# Design review: a nanobody against a Paraferrimonas DUF2750 domain-containing protein

Target sequence: MTADNRFKQTINAIKQAKQVWILVDEHGCVMLNSDDEDCVPVWSSQQDAQAFAVEEWQHCQAKAIKLSDWRSRWSRGLEQDDLAVVVHPDNDGMGVVVDAMEFDFELSKR

Starting nanobody (VHH): QVQLVESGGGLVQAEGSLRLSCLVSGDVPDLDNVGWYRQAPGKQREFVARILGEGFTIYADSVRGRFTISKDNSKKTLYLQMGSLQPEDTAVYYCRLLDDGDYWGQGTQVTVSS

The target site combines a helical stretch, carrying Asp69, Arg73, Trp74, Arg76, Gly77, Gln80 and Asp81, with neighbouring strands and a loop running from Asp25 to Met31. The binder's CDR1 meets target Arg73, and its CDR3 meets target Arg76 and Gln80. CDR2 reaches across the helix, strands and loop, while framework residues touch target Asp81 and the loop.

Numbering is sequential along each chain and follows no antibody scheme. Every structure and outcome here is a model's prediction, not an experimental result. Each mutant is built on and compared with the baseline, meaning the best design so far.

## CDR1 and the target helix

The first mutant evaluates Asn33Asp, and it is predicted to be a looser binder than the baseline. Binder Asn33 hydrogen-bonds to the backbone of target Arg73, whereas aspartate forms a salt bridge with target Arg76. Binder Asp99 also loses its backbone hydrogen bond to that arginine. The new charge pair apparently does not repay the lost bonds.

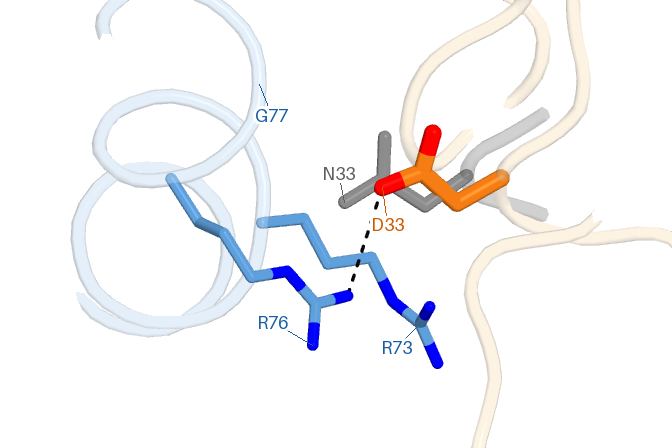
Asn33Asp beside target Arg73, Arg76 and Gly77, with the old side chain gray, the new one orange and target residues blue. The close-ups each come from a single predicted structure, whose polar contacts are dashed; the text goes by what most predictions agree on, which may be fewer bonds.

Asp32Phe on the binder: predicted binding is far down against the baseline. Binder Asp32 rests against target Arg73 and pairs with its charge. Phenylalanine cannot form that salt bridge, but the mutant has no reliable placement on the target, so the cause remains open.

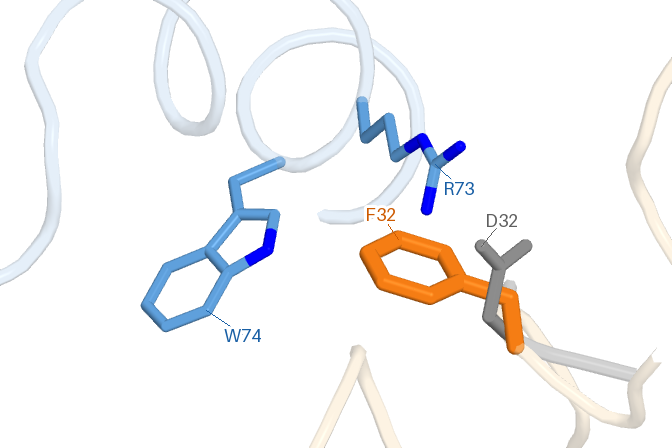
Asp32Phe beside target Arg73 and Trp74.

Pro29Phe/Asp30Gly renders the binder more potent in predicted binding, and this mutant becomes the baseline. Neither position holds a steady target contact before or after, so contacts do not explain the gain. Removing proline and adding glycine could let CDR1 settle differently, though neither swap is isolated here.

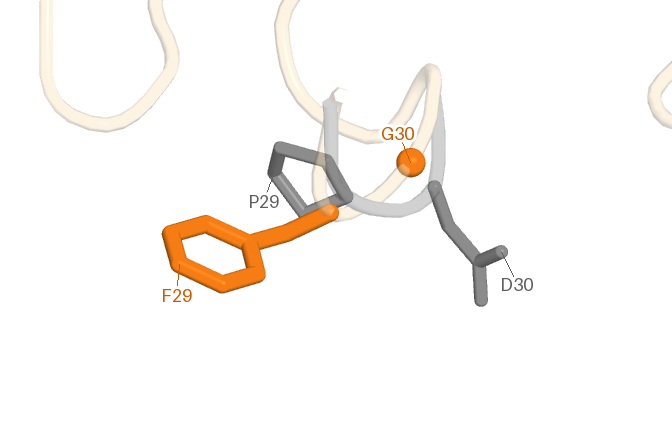
Pro29Phe/Asp30Gly, with no target residue near enough to draw.

## The CDRs around target Asp69, Trp74 and Arg76

Asn33Gln/Leu52Lys is expected to render the binder far less potent than the baseline. Binder Asn33 bonds to the target backbone and binder Leu52 lies against target Trp74, while the mutant cannot be placed with confidence. A longer amide might miss the backbone, or a charge might suit the indole less well than leucine does.

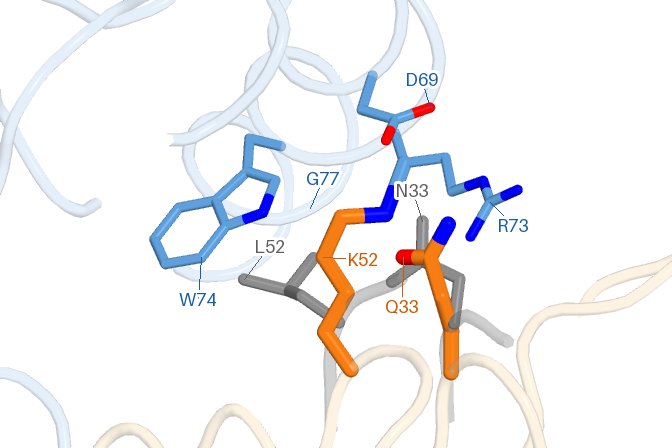
Asn33Gln/Leu52Lys among target Asp69, Arg73, Trp74 and Gly77.

Asp32Pro/Glu54Lys is under evaluation next, and the modelled result is a far looser binder. The swaps remove both the acid paired with target Arg73 and the acid sitting near the like charge of target Asp69. No dependable pose emerges. Proline may distort CDR1, but its effect cannot be separated from the lysine's.

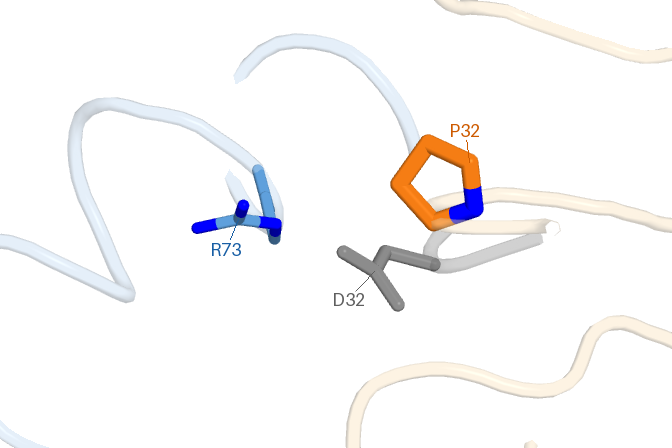
Asp32Pro near target Arg73, with the mutant laid onto the earlier design's pose.

Phe29Ser/Glu54Gly on the binder: computed binding is sharply down. Binder position 29 still has no steady target contact, and glycine removes the like charge near target Asp69. Binder Gly53 gains a backbone hydrogen bond to target Trp74, while binder Ile58 leaves that tryptophan for target Leu83. This mutant alone cannot apportion the loss.

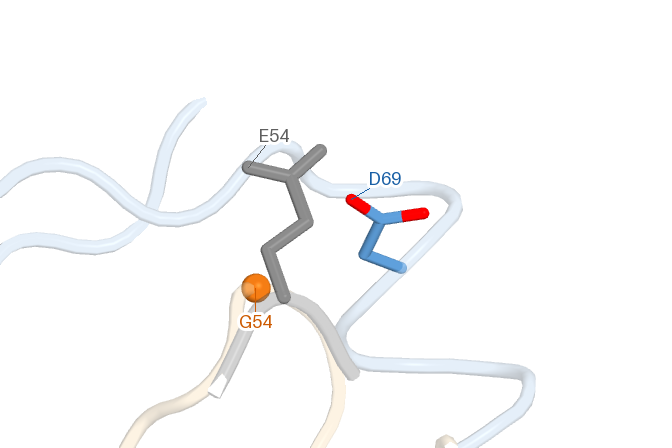
Glu54Gly beside target Asp69.

Gly30Asp/Leu98Pro renders the binder much less potent in the prediction. The restored binder Asp30 forms a salt bridge with target Arg73. Proline keeps the leucine's contact with target Gln80 but loses target Arg76, which also loses its bond to the backbone of binder Asp99. Binder Ile58 leaves target Trp74 too. These losses may outweigh the added salt bridge.

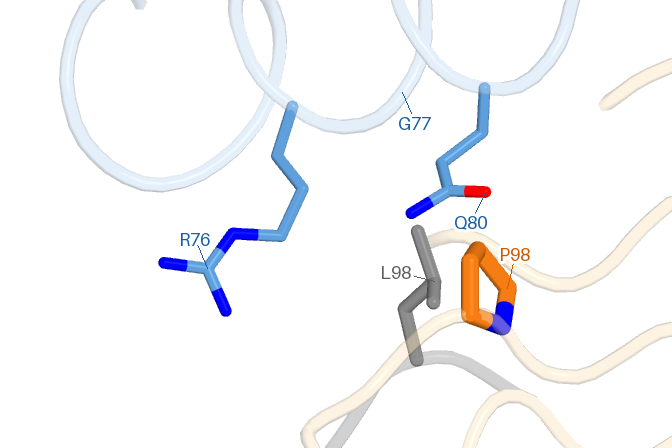
Leu98Pro beside target Arg76, Gly77 and Gln80.

Glu54Gly alone is expected to leave the binder less potent than the baseline. The like charge near target Asp69 again disappears, binder Gly53 bonds to target Trp74, and binder Ile58 shifts to target Leu83. Glycine may loosen CDR2 at a cost greater than any relief from repulsion. The larger drop with Phe29Ser included suggests that binder Phe29 matters even without a steady contact.

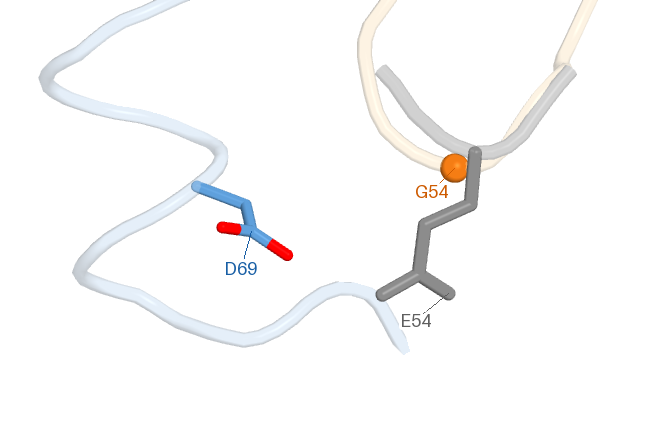
Glu54Gly with target Asp69.

## The binder face over target Arg73 and Asp81

With Asp32His/Arg50Thr under evaluation, the mutant is predicted to bind about as tightly as the baseline and is not carried forward. The salt bridges to target Arg73 and Asp81 both vanish, although the new side chains still touch those residues. Binder Ile58 loses target Trp74, while binder Asn33, Tyr37 and Leu52 gain packing against target Arg73, Asp81 and Leu78, respectively, which may compensate.

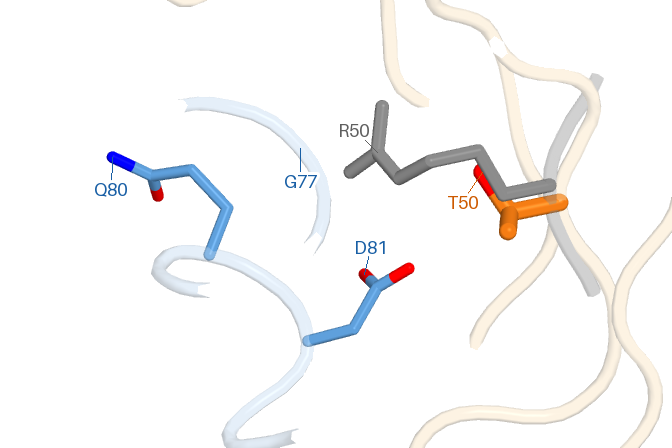
Arg50Thr beside target Gly77, Gln80 and Asp81.

Val34Met on the binder: predicted binding is up, making this the new baseline. Neither side chain steadily touches the target. Binder Asn33 gains packing against target Arg73 and binder Arg64 bonds to the backbone of target His27, while binder Ile58 loses target Cys29. Position 34 usually points into a nanobody's core, so methionine may act by adjusting how CDR1 sits.

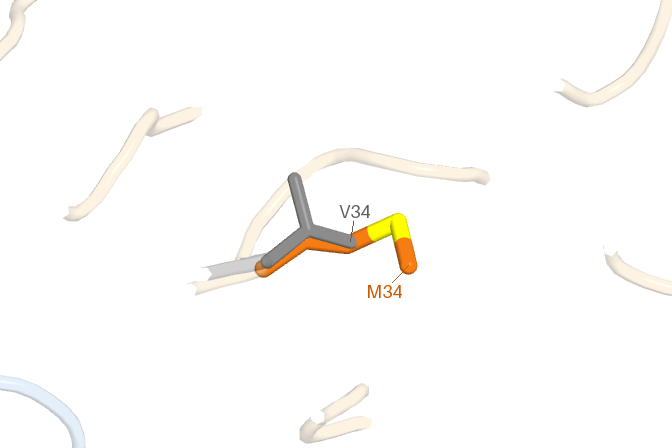
Val34Met, with no target residue near enough to draw.

Arg50Lys renders the binder far less potent in modelled binding. Lysine keeps the salt bridge with target Asp81 but trades a hydrogen bond to the backbone of target Gly77 for one to target Gln80. Binder Asn33 and Leu52 both lose hold of target Arg73. Keeping the charge is evidently insufficient, and the cost may lie in those neighbouring contacts.

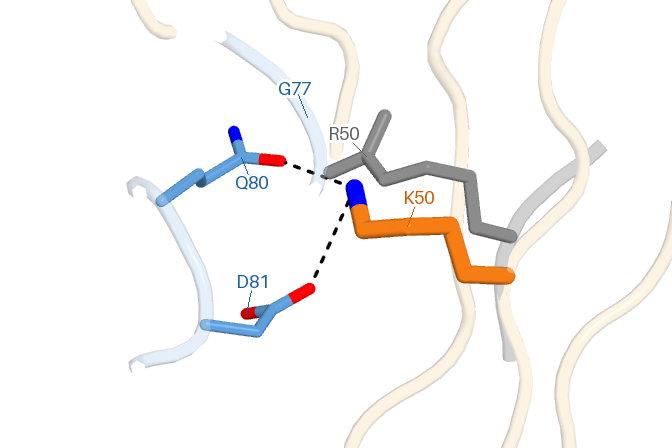
Arg50Lys beside target Gly77, Gln80 and Asp81.

Asp32Tyr is expected to leave the binder about equally potent, so the baseline stands. Tyrosine lies against target Arg73 without the salt bridge, and backbone bonding to target Arg76 passes from binder Asp99 to binder Leu98 and Gly101. The acid thus appears dispensable. Phenylalanine's much poorer showing could reflect its missing hydroxyl or the earlier CDR1 sequence.

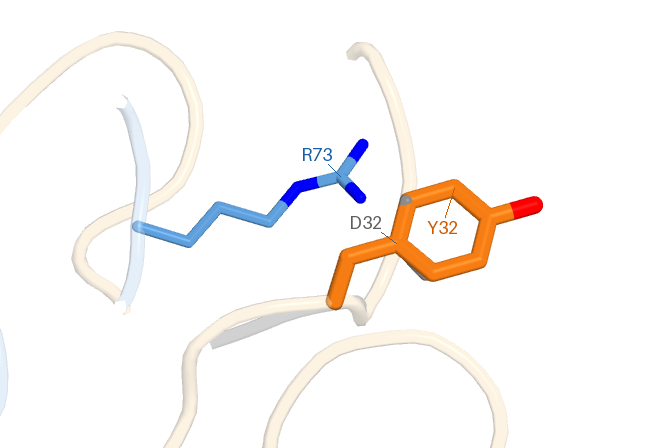
Asp32Tyr beside target Arg73.

## The target loop and the CDR3 edge

The mutant under evaluation is Thr57Met/Leu98Asn, and it is computed to bind far more loosely than the baseline. Binder Thr57 pairs backbone to backbone with target Cys29, and binder Leu98 covers target Arg76 and Gln80. The mutant has no trustworthy pose. Losing either a strand-favoring threonine or leucine's nonpolar surface could be responsible.

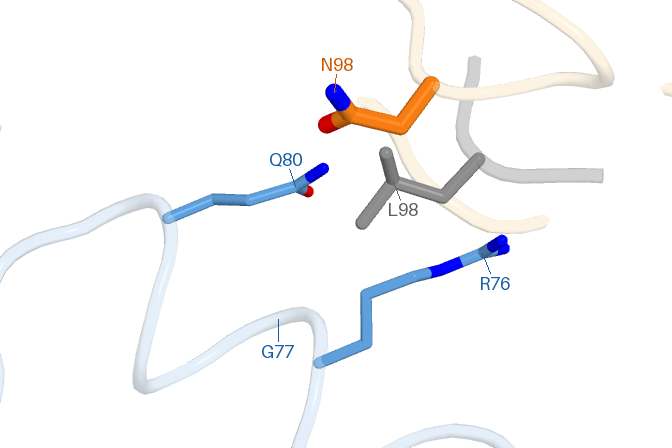
Leu98Asn beside target Arg76, Gly77 and Gln80.

Tyr59Glu on the binder: predicted binding is roughly flat, and the swap is not kept. Glutamate rests against target His27 as tyrosine does, although binder Arg64 loses its bond to that histidine's backbone. This contact does not seem to require an aromatic ring.

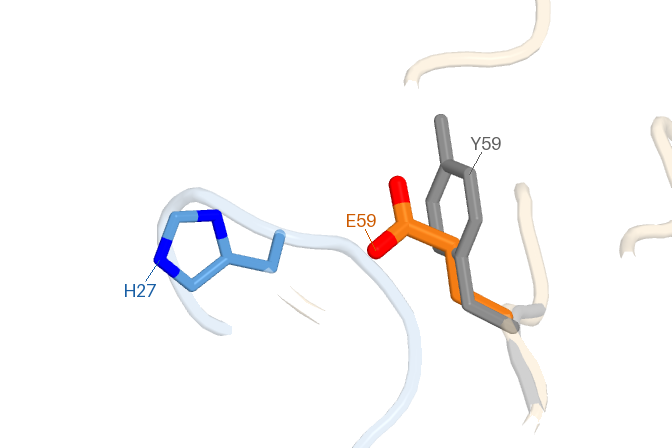
Tyr59Glu beside target His27.

Asp100Tyr renders the binder neither clearly more nor less potent in the model, leaving the baseline unchanged. The aspartate only grazes target Arg76, and tyrosine finds no lasting contact. Binder Leu98 and Gly101 take over backbone bonding to that arginine from binder Asp99, which gains a salt bridge with target Arg73. CDR3 seems to have alternative arrangements of similar value.

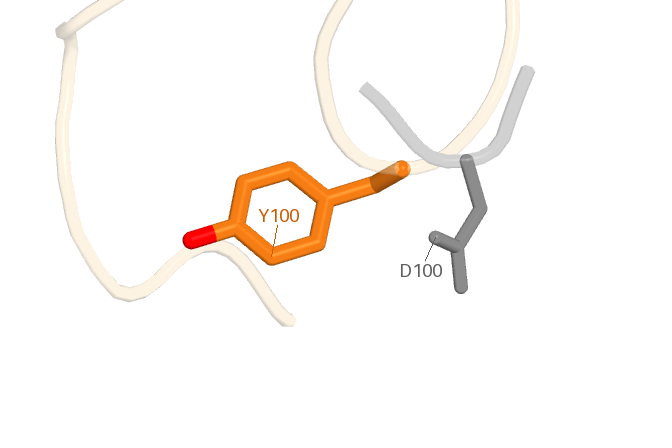
Asp100Tyr, with no target residue near enough to draw.

## Across the target helix and loop

Asn33Arg/Gly101Asp is expected to render the binder far less potent than the baseline. Binder Asn33 fits against target Arg73 and bonds to its backbone, while binder Gly101 just brushes target Arg76. The mutant's placement is uncertain. A long cation may fit poorly between two target arginines, though the aspartate could contribute.

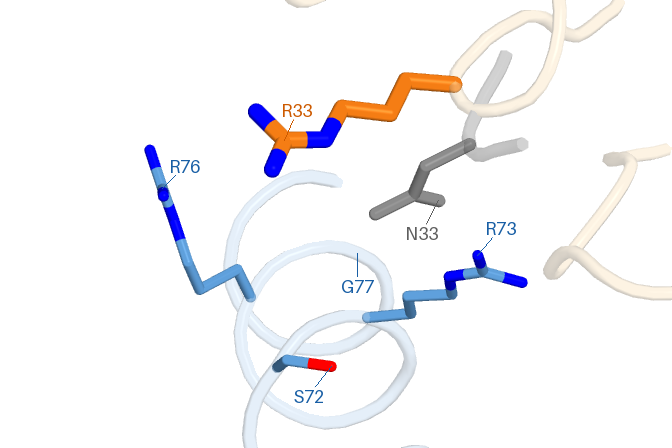
Asn33Arg among target Ser72, Arg73, Arg76 and Gly77.

Asn33Trp is evaluated alone, and the prediction is a far looser binder. No convincing pose replaces the asparagine's close fit with target Arg73. The indole is probably too large for this spot. Together with the aspartate result, this suggests a preference for a small, neutral hydrogen-bond donor.

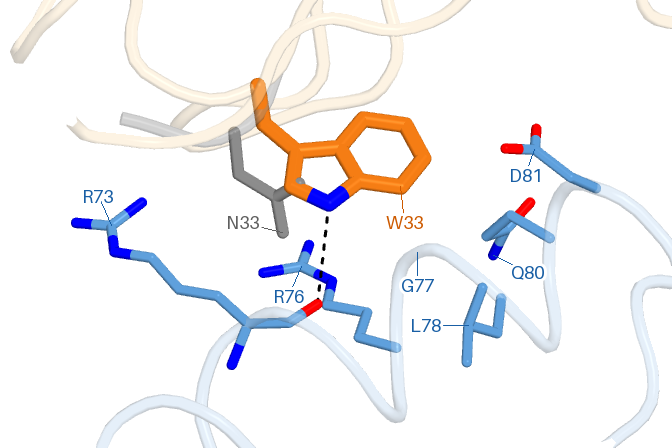
Asn33Trp among target Arg73, Arg76, Gly77, Leu78, Gln80 and Asp81.

Tyr59His/Leu98Phe on the binder: modelled binding is steeply down. Histidine replaces packing against target His27 with a bond to its backbone. Phenylalanine keeps target Gln80 but loses target Arg76, and binder Asn33 and Leu52 part from target Arg73. A poorer fit along the helix is plausible, with neither swap singled out.

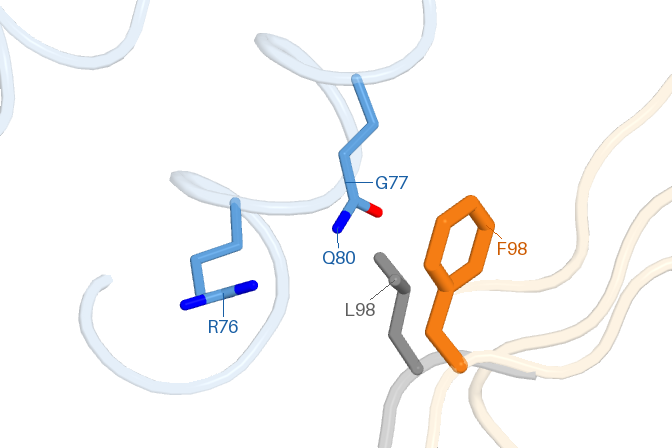
Leu98Phe beside target Arg76, Gly77 and Gln80.

Ile58Phe/Asp100Trp renders the binder much less potent in computed binding. Phenylalanine keeps the isoleucine's contacts with target Met31 and Trp74 and adds target Cys29, Val40 and Leu78, while the new tryptophan makes no steady contact. Binder Asn33 and Leu52 again lose target Arg73. Since binder position 100 tolerates tyrosine, the larger ring at 58 is the likelier cause, though it is untested alone.

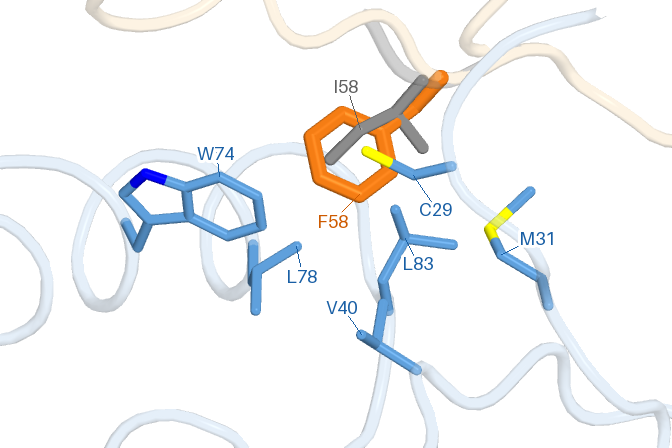
Ile58Phe among target Cys29, Met31, Val40, Trp74, Leu78 and Leu83.

## The whole interface

The best design carries Pro29Phe/Asp30Gly/Val34Met and is predicted to bind far better than the start, with a confidently modelled interface.

Final sequence: QVQLVESGGGLVQAEGSLRLSCLVSGDVFGLDNMGWYRQAPGKQREFVARILGEGFTIYADSVRGRFTISKDNSKKTLYLQMGSLQPEDTAVYYCRLLDDGDYWGQGTQVTVSS

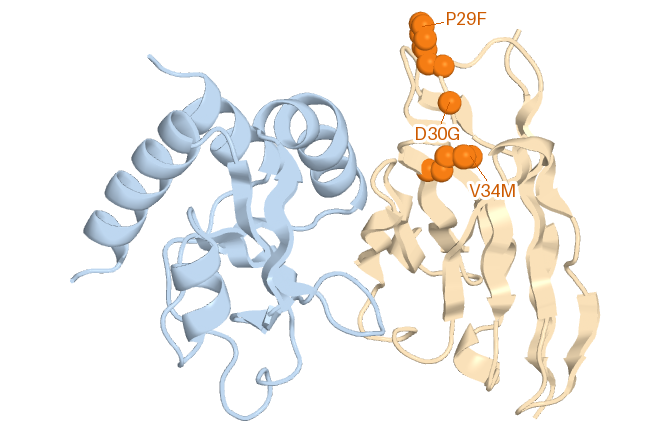
The final complex, with the target pale blue, the binder pale orange and side chains that differ from the start as orange spheres.

The predictions favor keeping the existing contact residues and tuning CDR1 around them. Binder Phe29, Gly30 and Met34 make no steady target contact, so their benefit is presumably indirect.

Along the target helix, they favor a small neutral amide at binder position 33 for the backbone of target Arg73. Leucine suits binder position 52, against target Arg73 and Trp74, and position 98, against target Arg76 and Gln80, although both are changed only in double mutants. At binder position 50, arginine is favored over lysine for target Gly77 and Asp81.

Toward the strands and loop, the favored design keeps nonpolar binder Phe56 and Ile58 around target Trp74, and pairs the backbone of binder Thr57 with target Cys29. Binder Tyr37, Phe47, Phe56, Arg64 and Arg96 all make contacts but are never varied. Binder positions 32, 59 and 100 accept some swaps without predicted gain.

The predictions argue against bulk or charge at binder position 33, phenylalanine at 32 and glycine at 54. They also caution against swaps that pull binder Asn33 and Leu52 away from target Arg73, even when new contacts appear elsewhere.